Mutating an antibody Fv against a DUF448 domain-containing protein

The target was a DUF448 domain-containing protein from the Terrabacteria group: MDEQKIIRKCTACSKELSRDKLIKITVNNQKEVEIMPDSKFFGRSAYICKDIDCIEKAFKKGRIFKILKIKQDETLKEKIRAVLEN

Starting Fv, numbered sequentially along its heavy (H:) and light (L:) chains: VH: EVQLVESGGGVVQPGRSLRLSCAASGFTFDDYHMHWVRQAPGKGPEWVAVINEDGDGTHSADSVKGRFTISRDNSFNTLYLQMNSLGPEDTAVYYCARMDFGDDSDSPTFYLDFWGQGTLVTVSS VL: QSVLTQPPSVSGAPGQRVTISCTGSSSNMGELNYVHWYQQLPGRAPKLLIFDNNKRPSGVPDRFSGSKSGTSASLAITGLQTEDEAYYYCQSTEKNSPAAVFGGGTKVTVL

Computed backbone of the complex, before any changes:
Amino acid sequence: MDEQKIIRKCTACSKELSRDKLIKITVNNQKEVEIMPDSKFFGRSAYICKDIDCIEKAFKKGRIFKILKIKQDETLKEKIRAVLEN
Amino acid sequence: EVQLVESGGGVVQPGRSLRLSCAASGFTFDDYHMHWVRQAPGKGPEWVAVINEDGDGTHSADSVKGRFTISRDNSFNTLYLQMNSLGPEDTAVYYCARMDFGDDSDSPTFYLDFWGQGTLVTVSS
Amino acid sequence: QSVLTQPPSVSGAPGQRVTISCTGSSSNMGELNYVHWYQQLPGRAPKLLIFDNNKRPSGVPDRFSGSKSGTSASLAITGLQTEDEAYYYCQSTEKNSPAAVFGGGTKVTVL
């Protein structure tokens, strides 16, 4: 019955929030990236507030790519932004 | 300093259950994937299971699948291994290990950068 | 047996160079499957020695080095010392899996 509240820090603003208020991005051991991944998608993760300003800040000067240790990917920002369309 | 301390090992009869614990300190536990690895006497290590940092994603070796369950409690910085239907082939030292990822952006592989001292599980009739 | 193949033992005199091989397959030692090495002293837990094929953690002397070519990797110990007597294990990951795979280990004996 008890669900452990999971608190994560936003990469952009450093606010600590419940995970359900954040966008999770994970990179696996084949350099595949998933946004809001299935629980069985293992890898290095970063978290961003569900907020356009935080998304823009996370991509400034390649910050998100450094944190995830991946190469630049011009499509990633739009994929993450798409999470906000609901 | 990073510390991982396993406990809960002992001697049990075949078919019984045992629960291992691993107390973590010296790092932000809930930022890391955690593993159990076992080593039978005179043998090399054998990977057992992994759990993601959130505790909702797990994967286990085929040799223990359906019998062993990895779990974690991030509020108490503790990793667990529930071992059911134990047999003699499960006799080993069980290590808790912390996962880290490689630095190379071209090859994001992982390694186990810290291991506990281990806890011995002996399954004997 | 072990997924990765290592020789069961190697030996050398103090000051000599020894090498330990580790051989896998394209699924666990291909281009994206870096190899890591662990040292296990008698009665102790394994300790990370080399990661990402050839990188040393802080505190590991530069007489330990690693390399990888194709599906085979090598750990070299130069200037062999008596405290290097231990078991050495290689480790990789399976493609598309969070599972670690290990070698069976190599005993290094200092003569």

All structures and binding outcomes here were computed, and none came from an assay.

1. The first round changed H: serine 105 to threonine and H: aspartate 106 to threonine. Predicted binding moved neither up nor down, so the starting Fv remained the working design. H:Thr105 kept the serine's contact with target Lys69 and added Ile70 (unprefixed residues are the target's). H:Thr106 gave up salt bridges to Lys31 and Lys71, and L:Lys95 left Gln30. Either those contacts mattered little, or the new packing offset their loss.

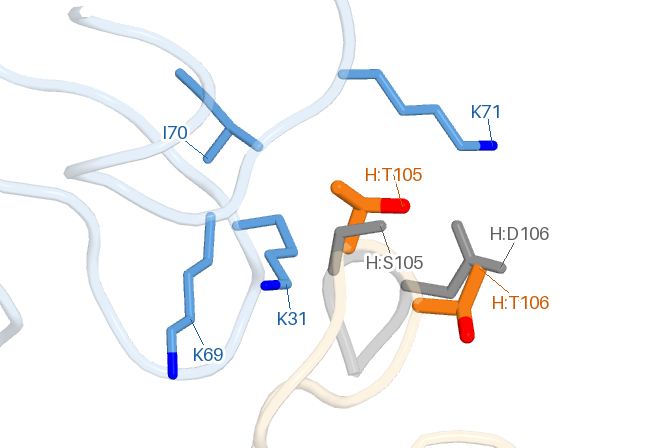
H: serine 105 to threonine and H: aspartate 106 to threonine, with old side chains gray, new ones orange, and target Lys31, Lys69, Ile70 and Lys71 blue. Each close-up shows one of several predicted models, with close polar atoms joined by dashes; the description keeps to bonds found in a majority of the models.

2. The model suggested that H: asparagine 52 to glutamate with H: aspartate 56 to glutamate severely hindered recognition. H:Asn52 had hydrogen-bonded to the Ser39 backbone and rested on Phe42, while H:Asp56 had paired with Arg19. The variant could not be placed reliably. Longer side chains may not have fitted, despite the favorable positive charge nearby.

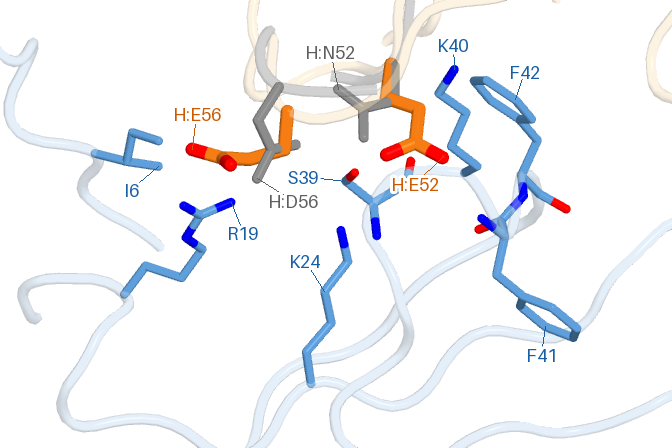
H: asparagine 52 to glutamate and H: aspartate 56 to glutamate, laid onto the earlier pose near Arg19, Ser39 and Phe42.

3. With H: asparagine 52 to tyrosine and H: aspartate 54 to isoleucine installed, the Fv was predicted to be a far inferior binder. H:Asp54 had formed salt bridges with Arg8, Arg19 and Lys24, which isoleucine cannot do, and tyrosine was much bulkier than the asparagine beside Ser39. No dependable binding geometry emerged, and either mutation could have been responsible.

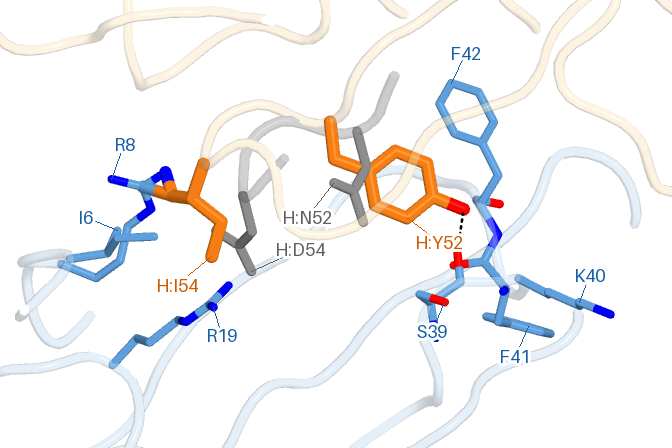
H: asparagine 52 to tyrosine and H: aspartate 54 to isoleucine, with Arg8, Arg19, Ser39 and Phe42.

4. Following H: aspartate 31 to asparagine and H: tyrosine 111 to alanine, the Fv was expected to bind more strongly, and it became the working design. H:Asn31 only grazed Arg8, where the aspartate had made no lasting contact. Neither residue at H:111 steadily touched the target, so the contacts did not explain the gain.

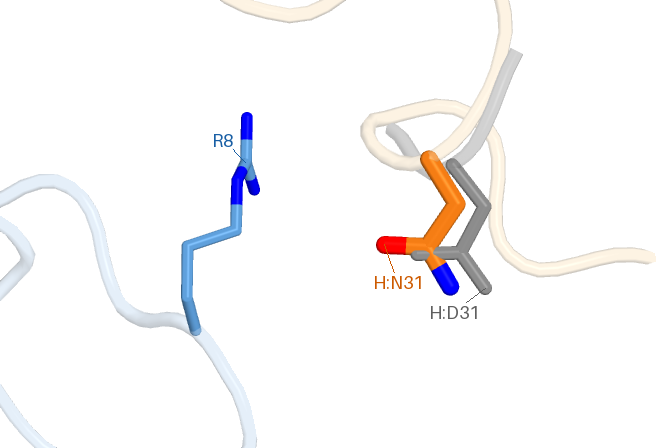
H: aspartate 31 to asparagine beside Arg8.

5. After H: aspartate 54 to alanine and L: proline 98 to leucine, modelled binding moved downward. L:Leu98 lay against Phe42 just as the proline had, but H:Ala54 lost the salt bridges and most of the packing against Ile6 and Arg19. Removing an acid from that basic cluster was the likelier cause.

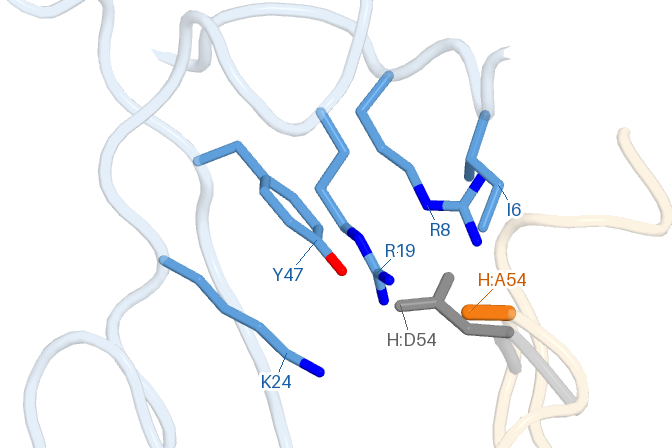
H: aspartate 54 to alanine among Ile6, Arg8, Arg19 and Lys24.

6. The model indicated that H: threonine 109 to isoleucine with H: phenylalanine 110 to tyrosine hindered recognition. H:109 had no stable target contact before or after. H:Phe110 had packed against Asn28, Asn29 and Gly43, whereas tyrosine kept only Asn29, adding a hydrogen bond to its backbone. The cost could have come from lost packing or from isoleucine altering the loop's shape.

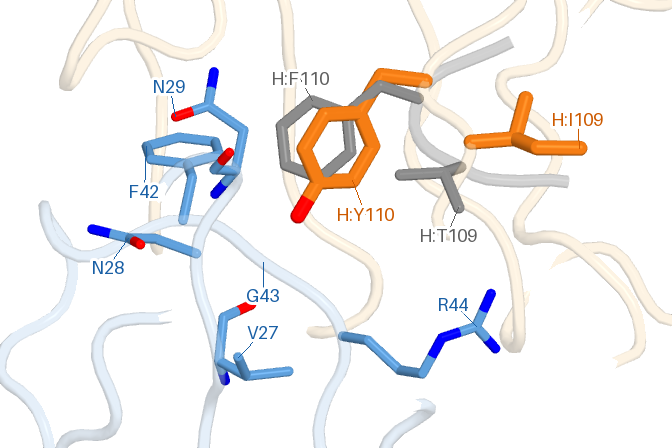
H: threonine 109 to isoleucine and H: phenylalanine 110 to tyrosine, with Asn28, Asn29 and Gly43.

7. With H: serine 107 to phenylalanine and L: asparagine 96 to glycine in place, the Fv was a superior binder in the model, and both were carried forward. The serine had only brushed Arg44 and Lys69, while the ring lay against Asn29 and Lys31, plausibly exploiting the lysine's hydrocarbon stem. L:Gly96 preserved the backbone hydrogen bond to Asn29, and L:Leu32 gained contact with Lys31. Neither mutation was tested alone.

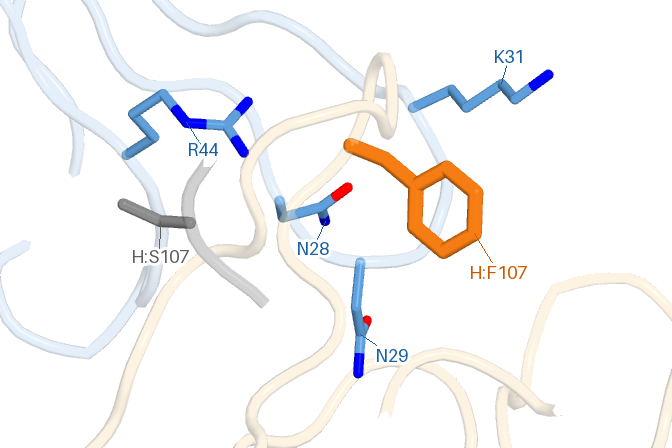
H: serine 107 to phenylalanine near Asn29 and Lys31, with the old binder laid onto the new pose.

8. Following L: leucine 32 to phenylalanine and L: glycine 96 to aspartate, predicted binding was much weaker. The leucine had packed against Gln30 and Lys31, but the larger ring merely skimmed Asn29 and Gln30. L:Asp96 lost the backbone bond to Asn29 and sat near target Glu32, suggesting charge repulsion on top of poorer packing.

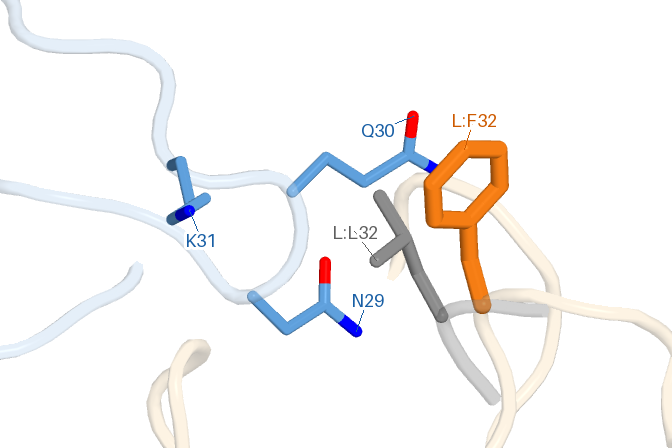
L: leucine 32 to phenylalanine beside Asn29, Gln30 and Lys31.

9. After H: aspartate 30 to glutamate and H: glycine 57 to threonine, computed binding fell sharply. H:Asp30 had held Arg8 through a salt bridge and a backbone hydrogen bond, and H:Gly57 had lightly touched Ser39 and Phe42. The variant's placement was too uncertain to read contacts from. Threonine might have distorted a turn that needed glycine, or glutamate might have overshot Arg8.

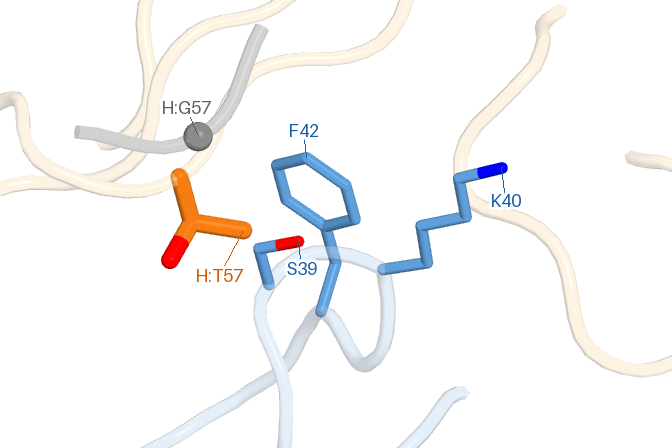
H: glycine 57 to threonine near Ser39, Lys40 and Phe42.

10. The model suggested that H: glycine 102 to asparagine with H: proline 108 to threonine impaired recognition. The backbone hydrogen bond from H:102 switched from Arg44 to Lys69, and the proline's packing against Val27, Asn28 and Asn29 gave way to glancing contacts. Glycine and proline both have unusual backbone preferences, so replacing them may have reshaped CDR-H3.

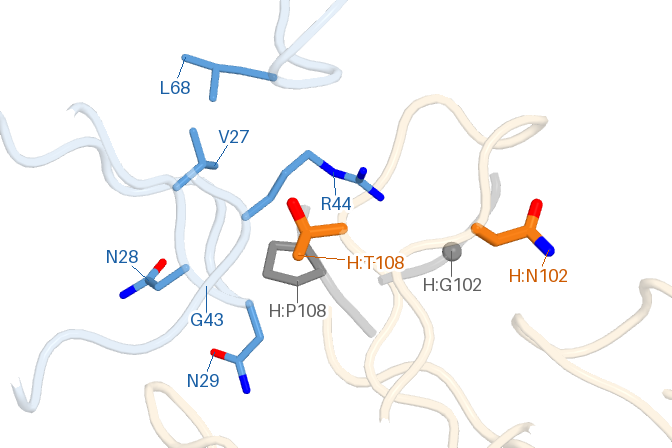
H: glycine 102 to asparagine and H: proline 108 to threonine, with Val27, Asn28, Asn29 and Arg44.

11. Carrying H: aspartate 106 to asparagine and H: phenylalanine 110 to serine, the Fv was predicted to be a much poorer binder. H:Asn106 lost the Lys31 salt bridge, H:Ser110 lost the ring's contacts with Asn29 and Gly43, and H:Pro108 came off Val27. Since round 1 had tolerated a neutral residue at H:106, the missing ring was the stronger suspect.

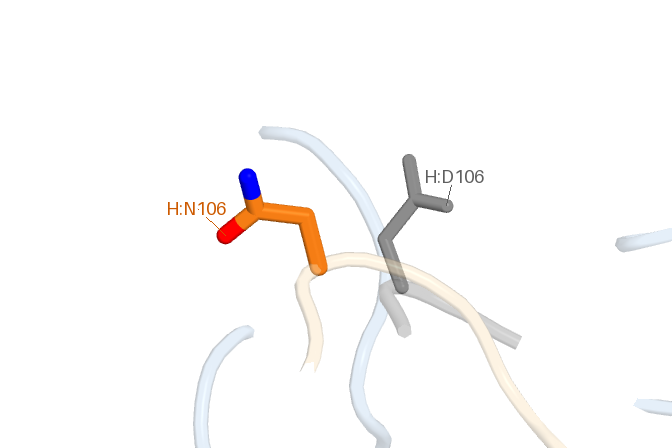
H: aspartate 106 to asparagine, with the old binder laid onto the new pose and no target residue close enough to draw.

12. Following H: histidine 59 to tryptophan and H: aspartate 103 to arginine, the Fv bound more strongly in the model and became the working design. By this stage the histidine had no persistent contact. Tryptophan, with its broad ring and NH donor, packed against Lys40 and Phe42 and hydrogen-bonded to the Lys40 backbone. H:Arg103 traded a salt bridge with Lys69 for a backbone hydrogen bond. Elsewhere, H:Ser105 gained a backbone bond to Arg44 and H:Pro108 reached Gly43, while H:His33 lost its bond to Gly43. Tryptophan offered a plausible explanation, but its effect was not isolated.

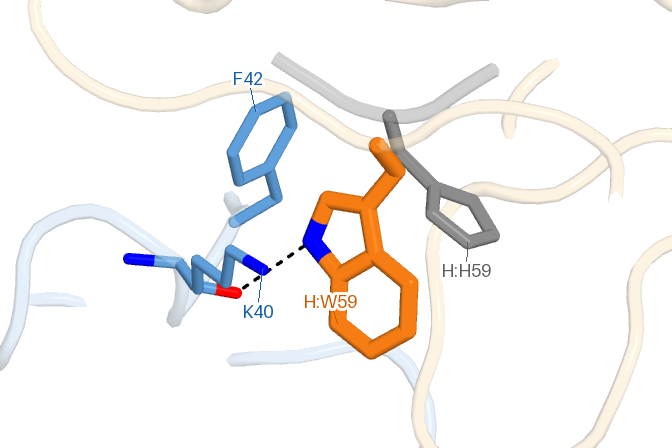
H: histidine 59 to tryptophan beside Lys40 and Phe42.

13. After H: aspartate 56 to leucine and H: aspartate 106 to glutamine, modelled binding dropped steeply. H:Leu56 touched Ile6 but gave up the Arg19 salt bridge and the backbone bond to Ser39, and H:Gln106 no longer paired with Lys31. Contacts also disappeared between H:Asp54 and Arg19 (packing), H:Ser105 and Arg44, and H:Pro108 and Asn29. Given round 1, the acid at H:56 probably mattered more.

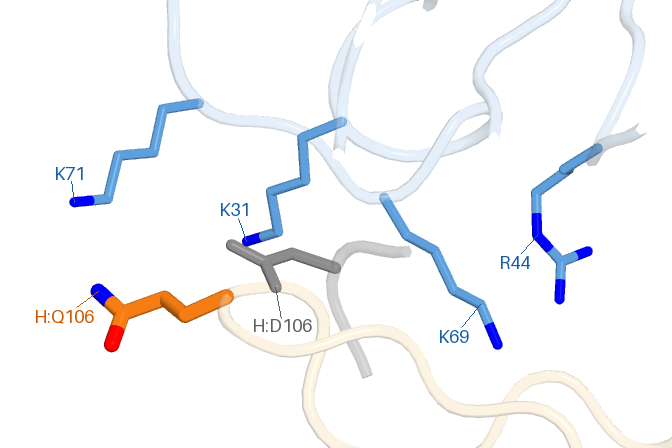
H: aspartate 106 to glutamine, with Lys31, Arg44, Lys69 and Lys71.

14. The model indicated that H: arginine 103 to proline with H: phenylalanine 110 to tyrosine left recognition about the same, and neither was kept. Proline retained the backbone bond to Lys69, suggesting that the arginine side chain was dispensable. Tyrosine stayed against Asn29 and exchanged packing at Phe42 and Gly43 for a hydrogen bond to the Phe42 backbone.

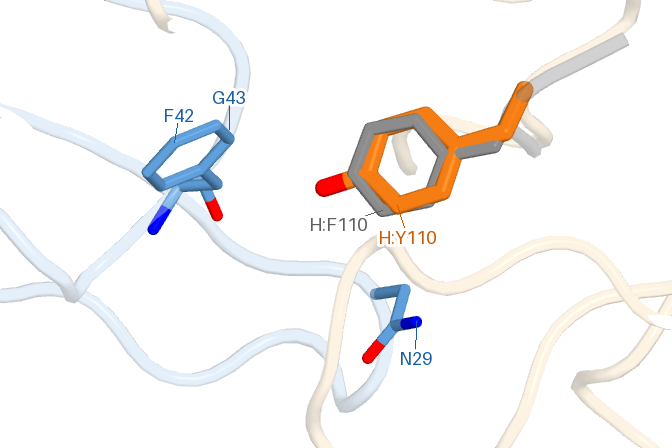
H: phenylalanine 110 to tyrosine beside Asn29, Phe42 and Gly43.

15. With H: phenylalanine 107 to leucine and H: phenylalanine 110 to histidine installed, the Fv was expected to be a far inferior binder. H:Leu107 left Asn29 and Lys31 and only grazed Lys69, while H:His110 made no sustained contact. The loop also lost bonds from H:Arg103 to Lys69, H:Ser105 to Arg44 and H:Asp106 to Lys31. One or both phenyl rings apparently helped seat all of CDR-H3.

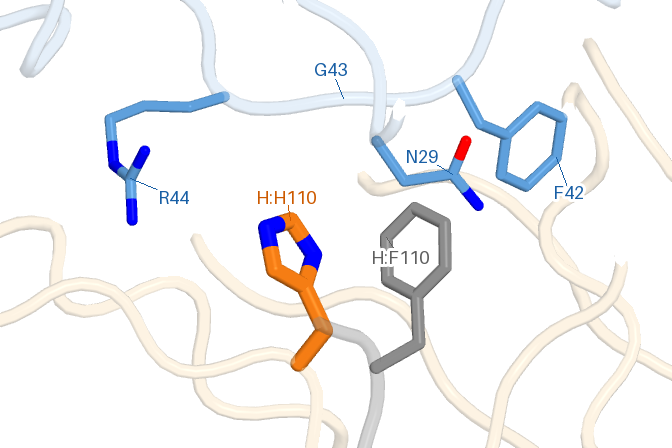
H: phenylalanine 110 to histidine, with Asn29, Phe42, Gly43 and Arg44.

16. Following H: aspartate 54 to alanine and H: phenylalanine 110 to tyrosine, the Fv was predicted to bind more weakly. Alanine again forfeited the salt bridges to Arg8, Arg19 and Lys24. Tyrosine packed against Asn29 and Gly43 and bonded to the Phe42 backbone, while H:Pro108 slipped off Asn29. Together with rounds 5 and 14, this pointed toward the missing aspartate.

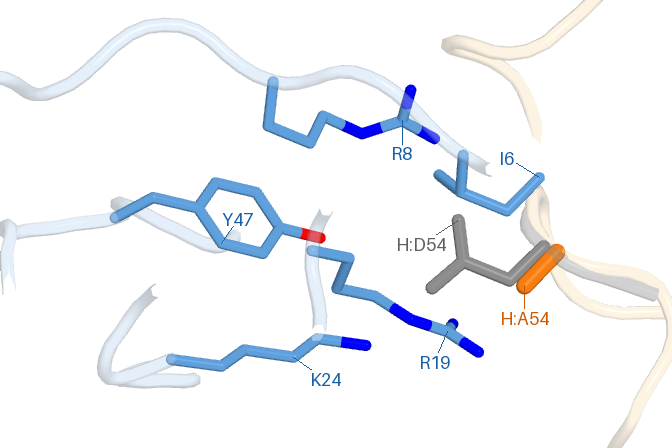
H: aspartate 54 to alanine, with Ile6, Arg8, Arg19, Lys24 and Tyr47.

The best design overall came from round 12 and was predicted to bind far better than the starting Fv. It carried H:Asn31, H:Trp59, H:Arg103, H:Phe107, H:Ala111 and L:Gly96.

Final sequence: VH: EVQLVESGGGVVQPGRSLRLSCAASGFTFDNYHMHWVRQAPGKGPEWVAVINEDGDGTWSADSVKGRFTISRDNSFNTLYLQMNSLGPEDTAVYYCARMDFGRDSDFPTFALDFWGQGTLVTVSS VL: QSVLTQPPSVSGAPGQRVTISCTGSSSNMGELNYVHWYQQLPGRAPKLLIFDNNKRPSGVPDRFSGSKSGTSASLAITGLQTEDEAYYYCQSTEKGSPAAVFGGGTKVTVL

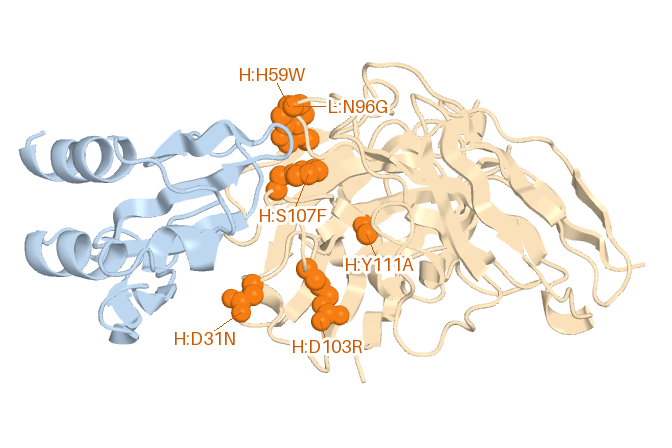
The final complex, with the target pale blue, the binder pale orange and the mutated side chains as orange spheres.

The predictions favored an acidic CDR-H2 facing the target's basic cluster: H:Asp54 at Arg8, Arg19 and Lys24, flanked by H:Glu53 at Lys24 and H:Asp56 at Arg19. Nearby, the best design kept H:Asn52 and H:Gly57 small and surrounded Phe42 with H:His33, H:Val50, H:Trp59 and L:Pro98.

Around Asn29 and Lys31, the predictions favored aromatic rings at H:107 and H:110, supported by H:Pro108, L:Leu32 and backbone hydrogen bonds from CDR-L3. Phenylalanine was the safest choice at H:110, with tyrosine tolerated in one pairing. H:103, H:105 and H:106 looked more permissive.

Because mutations came in pairs, the warnings remained inferences. The predictions argued against removing the acids at H:54 or H:56, enlarging H:52 or H:57, replacing H:Gly102 and H:Pro108, shrinking the rings at H:107 and H:110, and placing an acid at L:96 near target Glu32.